Researcher: The target is a Halobacterial output domain-containing protein from Halobacteria.

Target sequence: MTERDDSTLAKSTEYGYDGRISPSVAVVLGIAEHEQCDPDILDFTLYEFVDPDALDSLVRGNHRLETNSTEVKVIVDDYDVSVQGDTVVVTDRTH

Starting nanobody, numbered sequentially along the chain: QVQLQESGGGLVQAGGSLRLSCAASGNPRDLRTMGWYRQAPGKEREFVAAINTRGNTSYADSVKGRFTISRDNAKNTVYLQMNSLKPEDTAVYYCASRNGRYWGQGTQVTVSS

Predicted complex (target, then binder):
Amino acid sequence: MTERDDSTLAKSTEYGYDGRISPSVAVVLGIAEHEQCDPDILDFTLYEFVDPDALDSLVRGNHRLETNSTEVKVIVDDYDVSVQGDTVVVTDRTH
Amino acid sequence: QVQLQESGGGLVQAGGSLRLSCAASGNPRDLRTMGWYRQAPGKEREFVAAINTRGNTSYADSVKGRFTISRDNAKNTVYLQMNSLKPEDTAVYYCASRNGRYWGQGTQVTVSS
């Protein structure tokens, strides 16, 4: 067992991102931050779990209407991921 | 349950080489990204190297150019080739899976000057 005695507790990581990167890229970067690893060694492809273009469209919506209240929740690999506005929240999932 | 068993540690002179092995078993989802961490006496455990199932690797700056991580997916085994060893490489080396969520018991590497 690792040095962290509470490794079985659900971990949650909040990742704020610049509007110049897409929500789909931010999801990948948020998961990498959650895992404290280089995104290049993450061992999944986002497309396996969600269409990145569809995710980007849902989150960004119609920029002319400034409707950034949309929250998108998806399961990616072993994570529950919530995207709203410029924030991604990554939480460990057990089911 | 994930099980990780390190081997190949020992005593080696500075400038020498050593190859660590890690045999892994358990849920394949927890054994995708594999790697090595080390802990010297009185120090925090630090990242050494990691490799995913596609062969992409990441290394700590302190070991780049001297250490090489590799894996044999058929044997579910990960290796760390350590060349040009220095006394500051002395530590217990831990095999880890899923970026440090699971650890082996460790193997001692001692580099004498």

Every structure and binding effect here comes from prediction, not measurement. What does Ala50Trp in the binder's CDR2 do?

Modeller: The modelled interaction gets weaker. Ala50 only grazes the target's Ile41, and with tryptophan there the binder cannot be placed reliably. The large ring may need more room than this spot offers. The starting design remains the reference, the best so far, on which the next variant is built.

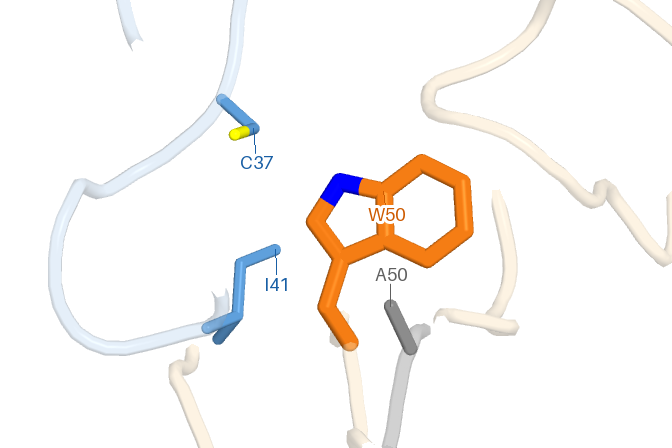
Ala50Trp is shown with the old side chain in gray, the new one in orange, and target residues Cys37 and Ile41 in blue. These views use one predicted model apiece and draw its polar contacts as dashes; only those that persist from model to model count as bonds in the text.

Researcher: What about Gly100Pro, in CDR3?

Modeller: It is predicted to be harmful, so glycine stays. Gly100 has no lasting contact with the target, yet proline leaves the binding pose uncertain. Its ring restricts the backbone, which could force an unsuitable shape on the loop.

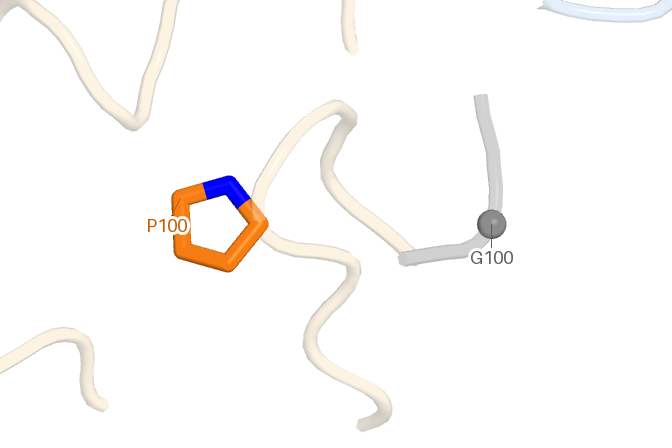
The Gly100Pro variant is laid onto the earlier design's pose, with no target residue near enough to draw.

Researcher: And Gly100Ser at the same position?

Modeller: Computed binding goes up, and this becomes the reference. Serine holds the target no more steadily than glycine did, so local contacts don't explain the gain. Elsewhere, the binder's Arg54 gains a hydrogen bond to the backbone of the target's Leu42, which suggests an indirect effect on how the binder sits.

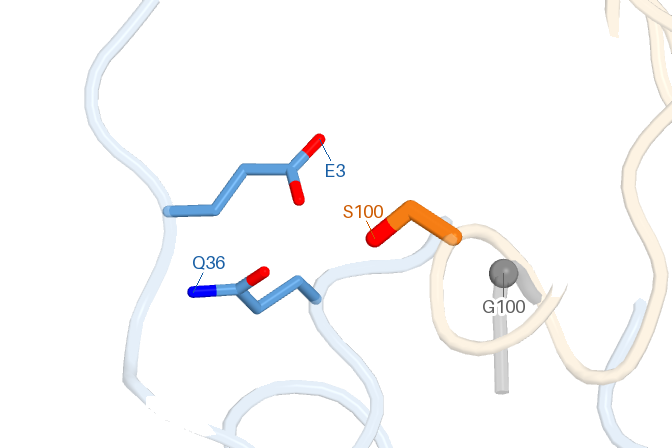
Gly100Ser appears with the target's Glu3 and Gln36.

Researcher: How does Thr53Ser/Asn99His fare, changing CDR2 and CDR3 together?

Modeller: The calculation favors the pair, and both are carried forward. Ser53 keeps threonine's hydrogen bonds to the target's Asp43 but no longer packs against it. Asn99 hydrogen-bonded to the target's Glu35 and touched Cys37, whereas the histidine ring lies against Glu35, Cys37 and Leu42.

Other contacts rearrange too: the binder's Thr33 gains hydrogen bonds to Asp43, while its Arg54 moves its salt bridge from Asp43 to the target's Glu48 and releases the Leu42 backbone. Neither substitution can be credited alone.

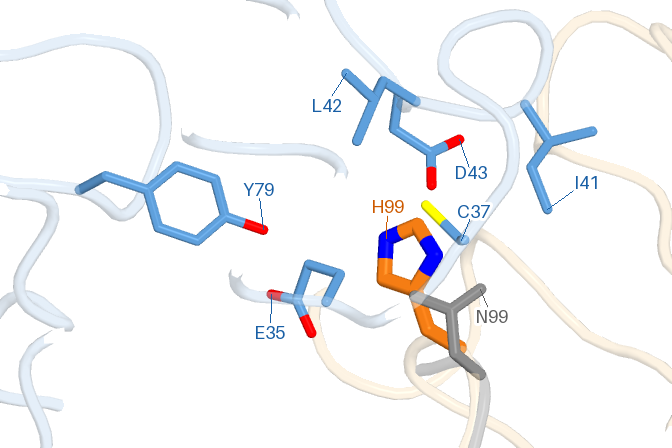
Asn99His is shown among target residues Glu35, Cys37, Ile41, Leu42, Asp43 and Tyr79.

Researcher: What happens with Ser100Arg?

Modeller: The modelled interaction gets stronger, making this the new reference. Serine only brushed the target's Glu35 and Gln36, but arginine lies along Gln36 and hydrogen-bonds to it. Its length and polar tip probably supply the reach that serine lacked. The binder's Arg32 and Asn52 also gain contacts with the target's Asp43, although His99 comes away from the target's Leu42.

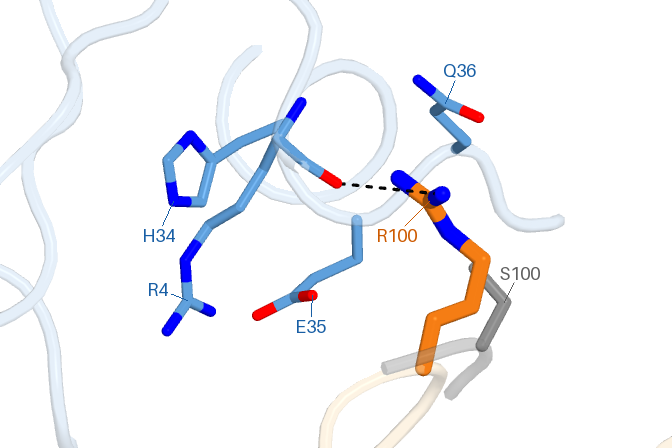
Ser100Arg is drawn beside the target's Arg4, His34, Glu35 and Gln36.

Researcher: What does Ser58Gly/His99Ser do?

Modeller: Computed binding goes down sharply, and neither substitution is kept. In the reference, Ser58 of CDR2 touches and hydrogen-bonds to the target's Asp38, while His99 rests on the target's Glu35. The variant has no dependable pose. Losing the hydroxyl at 58, the ring at 99, or both could be responsible.

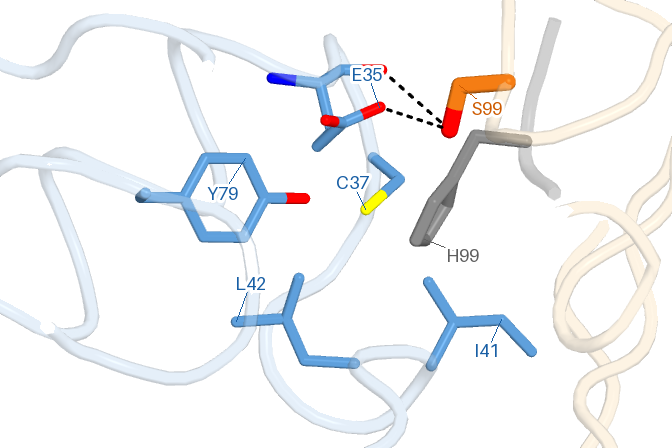
His99Ser is shown with target residues Glu35, Cys37, Ile41, Leu42 and Tyr79.

Researcher: And Arg100Gly, which restores the starting residue?

Modeller: It is expected to hurt badly, so arginine stays. The hydrogen bond and packing with the target's Gln36 disappear, and the binder's Asn52 loses its contacts with the target's Asp40 backbone and Asp43. This supports the idea that the arginine side chain itself contributes.

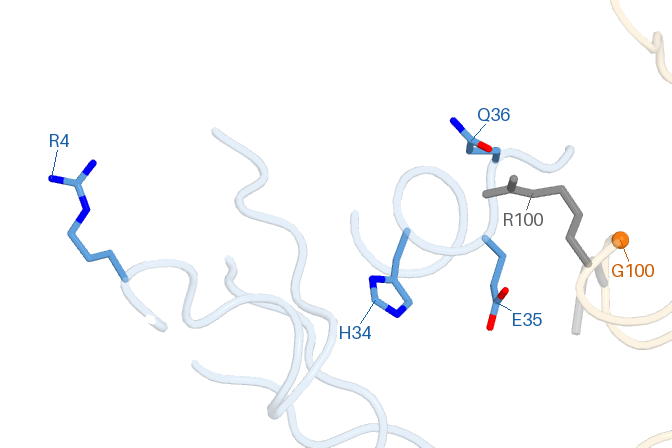
Arg100Gly appears alongside the target's Arg4, His34, Glu35 and Gln36.

Researcher: One residue along CDR3, what about Arg101Glu?

Modeller: The calculation strongly disfavors it, and the reference stands. Arg101 forms salt bridges with the target's Glu35 and Asp92, despite lying near the target's positive Arg4. With glutamate, no convincing pose emerges. The reversed charge probably turns attraction to those two acids into repulsion.

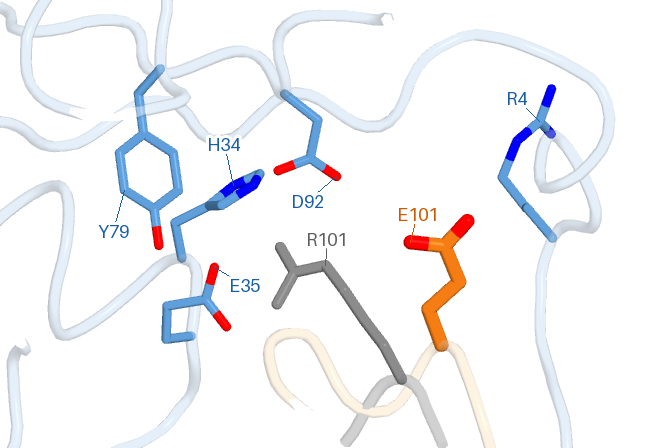
Arg101Glu is shown with target residues Arg4, His34, Glu35, Tyr79 and Asp92.

Researcher: In CDR1, how does Arg32Thr do?

Modeller: The modelled interaction gets much weaker, so Arg32 is retained. It forms salt bridges with the target's Asp77 and Asp78, packs against Asp43 and hydrogen-bonds to that residue's backbone. Threonine keeps only the packing. Being short and neutral, it seems unable to link these two acidic loops, and new CDR3 contacts don't compensate.

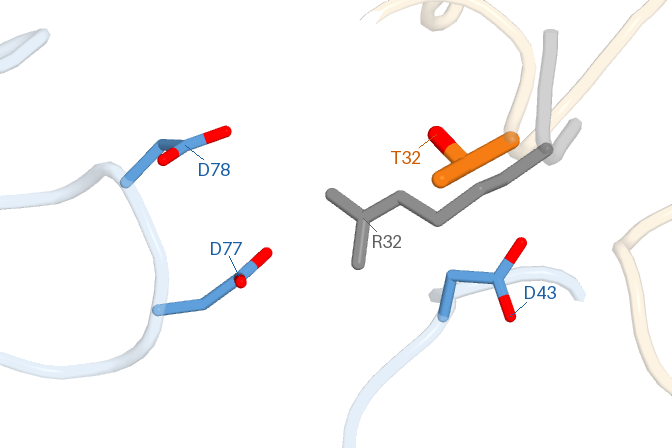
Arg32Thr is drawn with the target's Asp43, Asp77 and Asp78.

Researcher: What comes of His99Arg/Arg101Ile?

Modeller: The pair is predicted to be very harmful and is dropped. Arg99 keeps histidine's packing against the target's Glu35, adds Tyr79, and takes over the salt bridges to Glu35 and Asp92, while Ile101 hardly reaches Asp92. However, the binder shifts, and its Arg32 loses the hydrogen bond to the target's Asp43 backbone. Reaching the same acids from another position is apparently not equivalent, though the two substitutions' effects can't be separated.

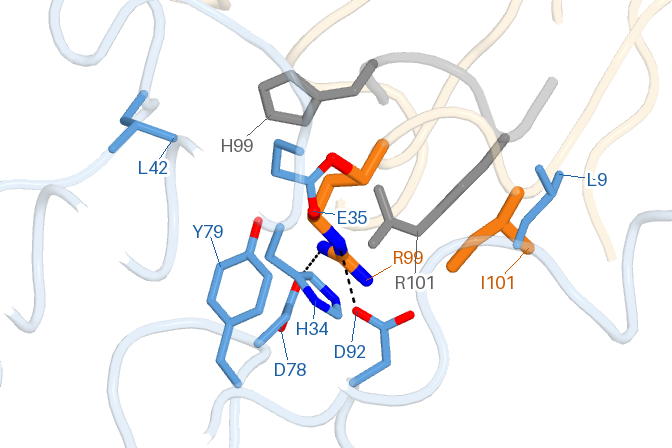
His99Arg/Arg101Ile appears with target residues including Glu35, Leu42, Tyr79 and Asp92.

Researcher: And Arg29Glu/Arg101Gln, in CDR1 and CDR3?

Modeller: Computed binding falls steeply, leaving the reference unchanged. Arg29 paired with the target's Asp77 and Asp78, and Arg101 with its Glu35 and Asp92. The variant reverses one charge and removes the other, and its placement becomes unreliable. Either change could plausibly cost a great deal against such acidic partners.

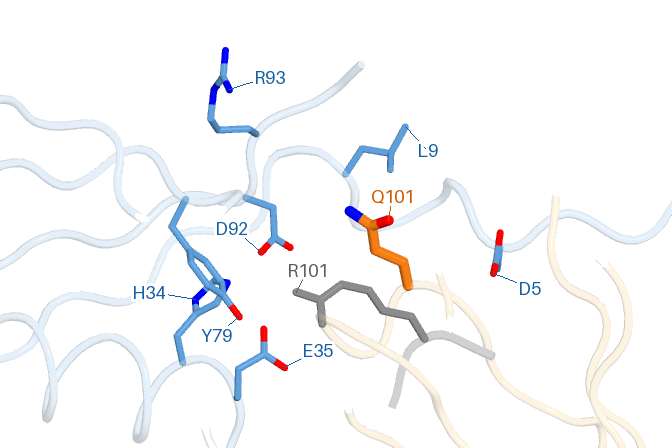
Arg101Gln is shown with target residues including His34, Glu35, Tyr79 and Asp92.

Researcher: What does Arg101Thr do by itself?

Modeller: It is expected to hurt considerably and is not kept. Threonine makes no consistent contact, so the salt bridges to the target's Glu35 and Asp92 are gone. The binder's Ser58 also lets go of the target's Asp38. Since threonine is neutral, losing arginine appears costly even without added repulsion.

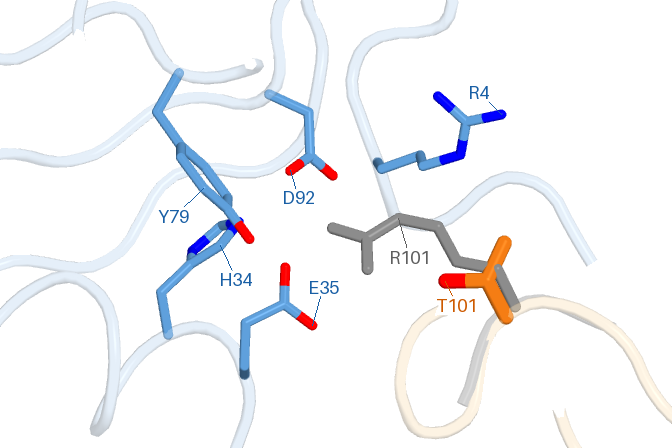
Arg101Thr is drawn beside the target's Arg4, His34, Glu35, Tyr79 and Asp92.

Researcher: How about Arg29Lys?

Modeller: The calculation disfavors it heavily, so Arg29 stays. Lysine preserves the positive charge, yet the binder no longer settles into a trustworthy pose. Arginine's longer side chain ends in a flat group with several hydrogen-bond donors, which may bridge the target's Asp77 and Asp78 in a way that lysine's single amine cannot.

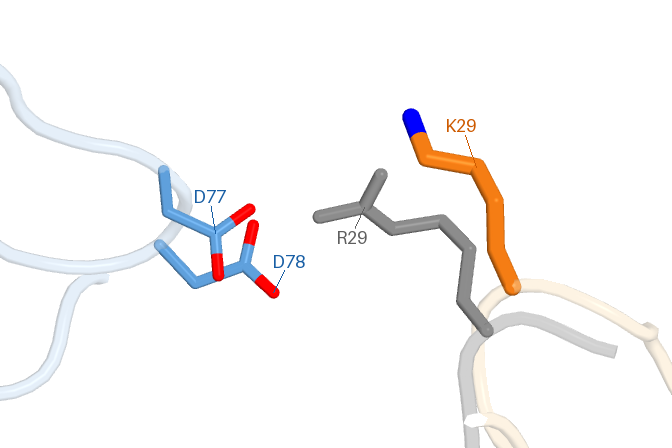
Arg29Lys appears with the target's Asp77 and Asp78.

Researcher: What is the result of Asn52Tyr/Arg100Gln?

Modeller: The modelled interaction becomes far weaker, and both are discarded. Asn52 in CDR2 sits against the target's Ile41 and Asp43 and hydrogen-bonds to the Asp40 backbone, while Arg100 holds the target's Gln36. The variant's pose is too uncertain to read. Tyrosine may crowd the target loop, or glutamine may lack arginine's reach, but neither is tested alone.

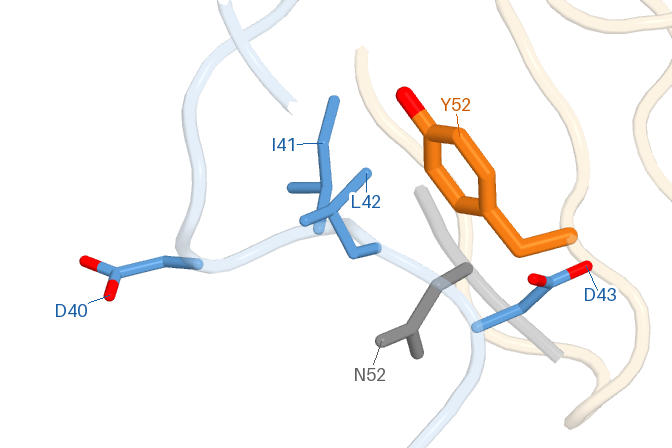
Asn52Tyr is shown with target residues Asp40, Ile41, Leu42 and Asp43.

Researcher: And Arg101Trp?

Modeller: Computed binding drops a long way, and the reference holds. Tryptophan lies against the target's Arg4 and Lys11 instead of pairing with Glu35 and Asp92. The binder repositions, its Arg29 picking up Asp92 while its Arg32, Thr33 and Asn52 lose their earlier hydrogen bonds to the target backbone. Aromatic packing seems a poor replacement for the charge pairs.

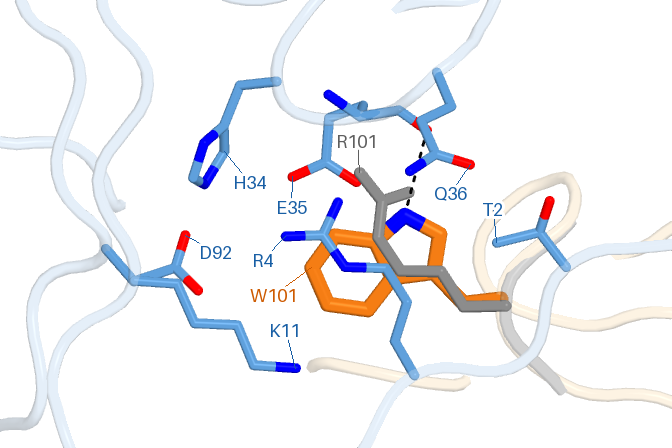
Arg101Trp is shown with the old binder laid onto the new pose, amid target residues including Arg4, Lys11, Glu35 and Asp92.

Researcher: What does His99Val do?

Modeller: It is predicted to be very harmful, so histidine remains. Valine touches the target's Cys37 rather than Glu35, and the binder's Thr33 loses its hydrogen bond to the target's Asp43 while gaining packing against Ile41. A short, branched, nonpolar side chain may fit this partly polar spot less well than histidine's ring.

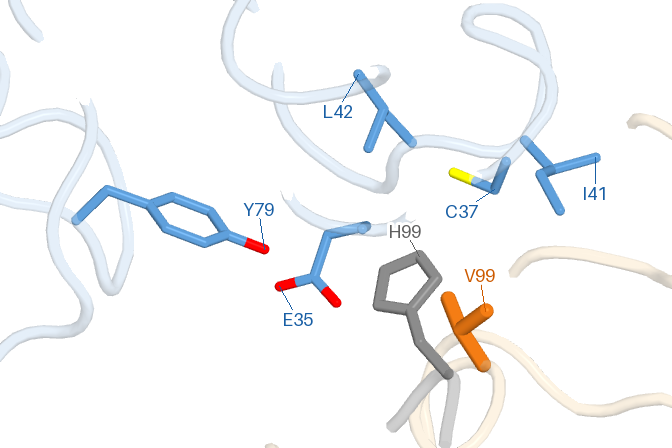
His99Val is drawn among the target's Glu35, Cys37, Ile41, Leu42 and Tyr79.

Researcher: How does Arg32Phe fare?

Modeller: The modelled interaction weakens greatly, and the variant is set aside. Arginine tied together the target's Asp43, Asp77 and Asp78, whereas phenylalanine yields no reliable pose. The ring offers bulk without charge or hydrogen-bond donors, which probably suits these acids poorly.

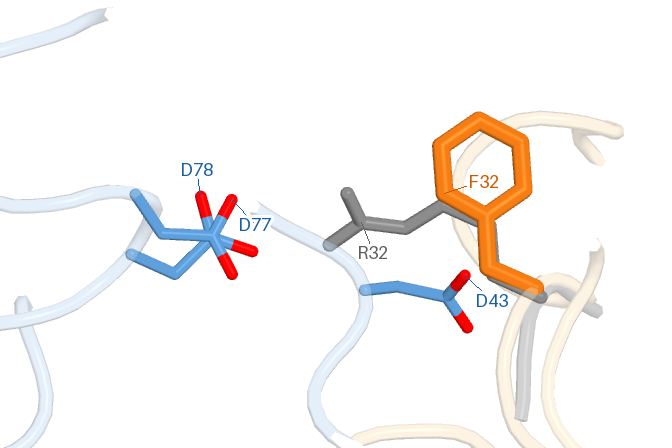
Arg32Phe appears beside target residues Asp43, Asp77 and Asp78.

Researcher: What about Arg32Glu/Arg98Ser?

Modeller: Computed binding goes down, so the reference is kept. Glu32 still touches the target's Asp43, but now puts like charges together and lacks the salt bridges to Asp77 and Asp78. In CDR3, Ser98 gives up arginine's packing and salt bridge with Asp78. The predicted loss is smaller than with threonine or phenylalanine alone at 32, which the contacts don't explain.

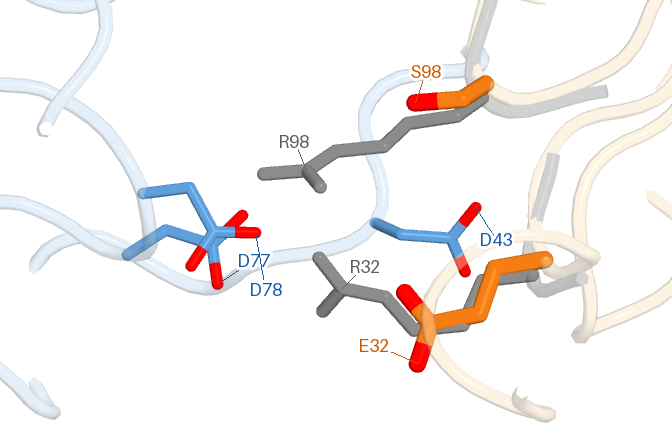
Arg32Glu/Arg98Ser is shown with the target's Asp43, Asp77 and Asp78.

Researcher: Which design comes out best overall?

Modeller: The one carrying Thr53Ser/Asn99His/Gly100Arg relative to the start. Its computed binding is far better than the starting nanobody's, and its interface is predicted with confidence.

Final sequence: QVQLQESGGGLVQAGGSLRLSCAASGNPRDLRTMGWYRQAPGKEREFVAAINSRGNTSYADSVKGRFTISRDNAKNTVYLQMNSLKPEDTAVYYCASRHRRYWGQGTQVTVSS

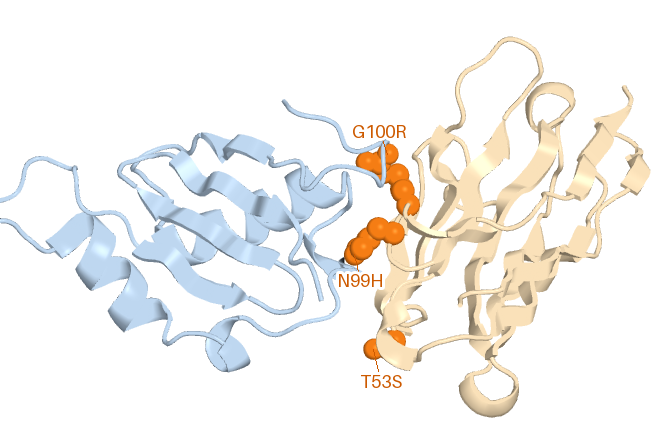
The whole final complex is shown with the target in pale blue, the binder in pale orange, and side chains that differ from the start as orange spheres.

Researcher: So what does this target want from a binder?

Modeller: The predictions favor well-placed arginines facing an acidic surface. The binder's Arg29 and Arg32 pair with the target's Asp77 and Asp78, and Arg101 with its Glu35 and Asp92. The binder's Arg98 also pairs with Asp78, though it is never changed alone. At 100, arginine reaching the target's Gln36 is preferred to serine or glycine, and at 99, histidine against the target's Glu35 is preferred to valine.

The target stretch from Asp38 to Thr45 is met by hydrogen bonds from the binder's small polar Thr33, Asn52, Ser53, Asn56 and Ser58, plus Arg54, although their individual contributions aren't isolated.

The predictions disfavor tryptophan at 50, proline at 100, and neutral or acidic replacements at 32 and 101. They also suggest that positive charge alone is not enough: at 29, even lysine fails to stand in for arginine.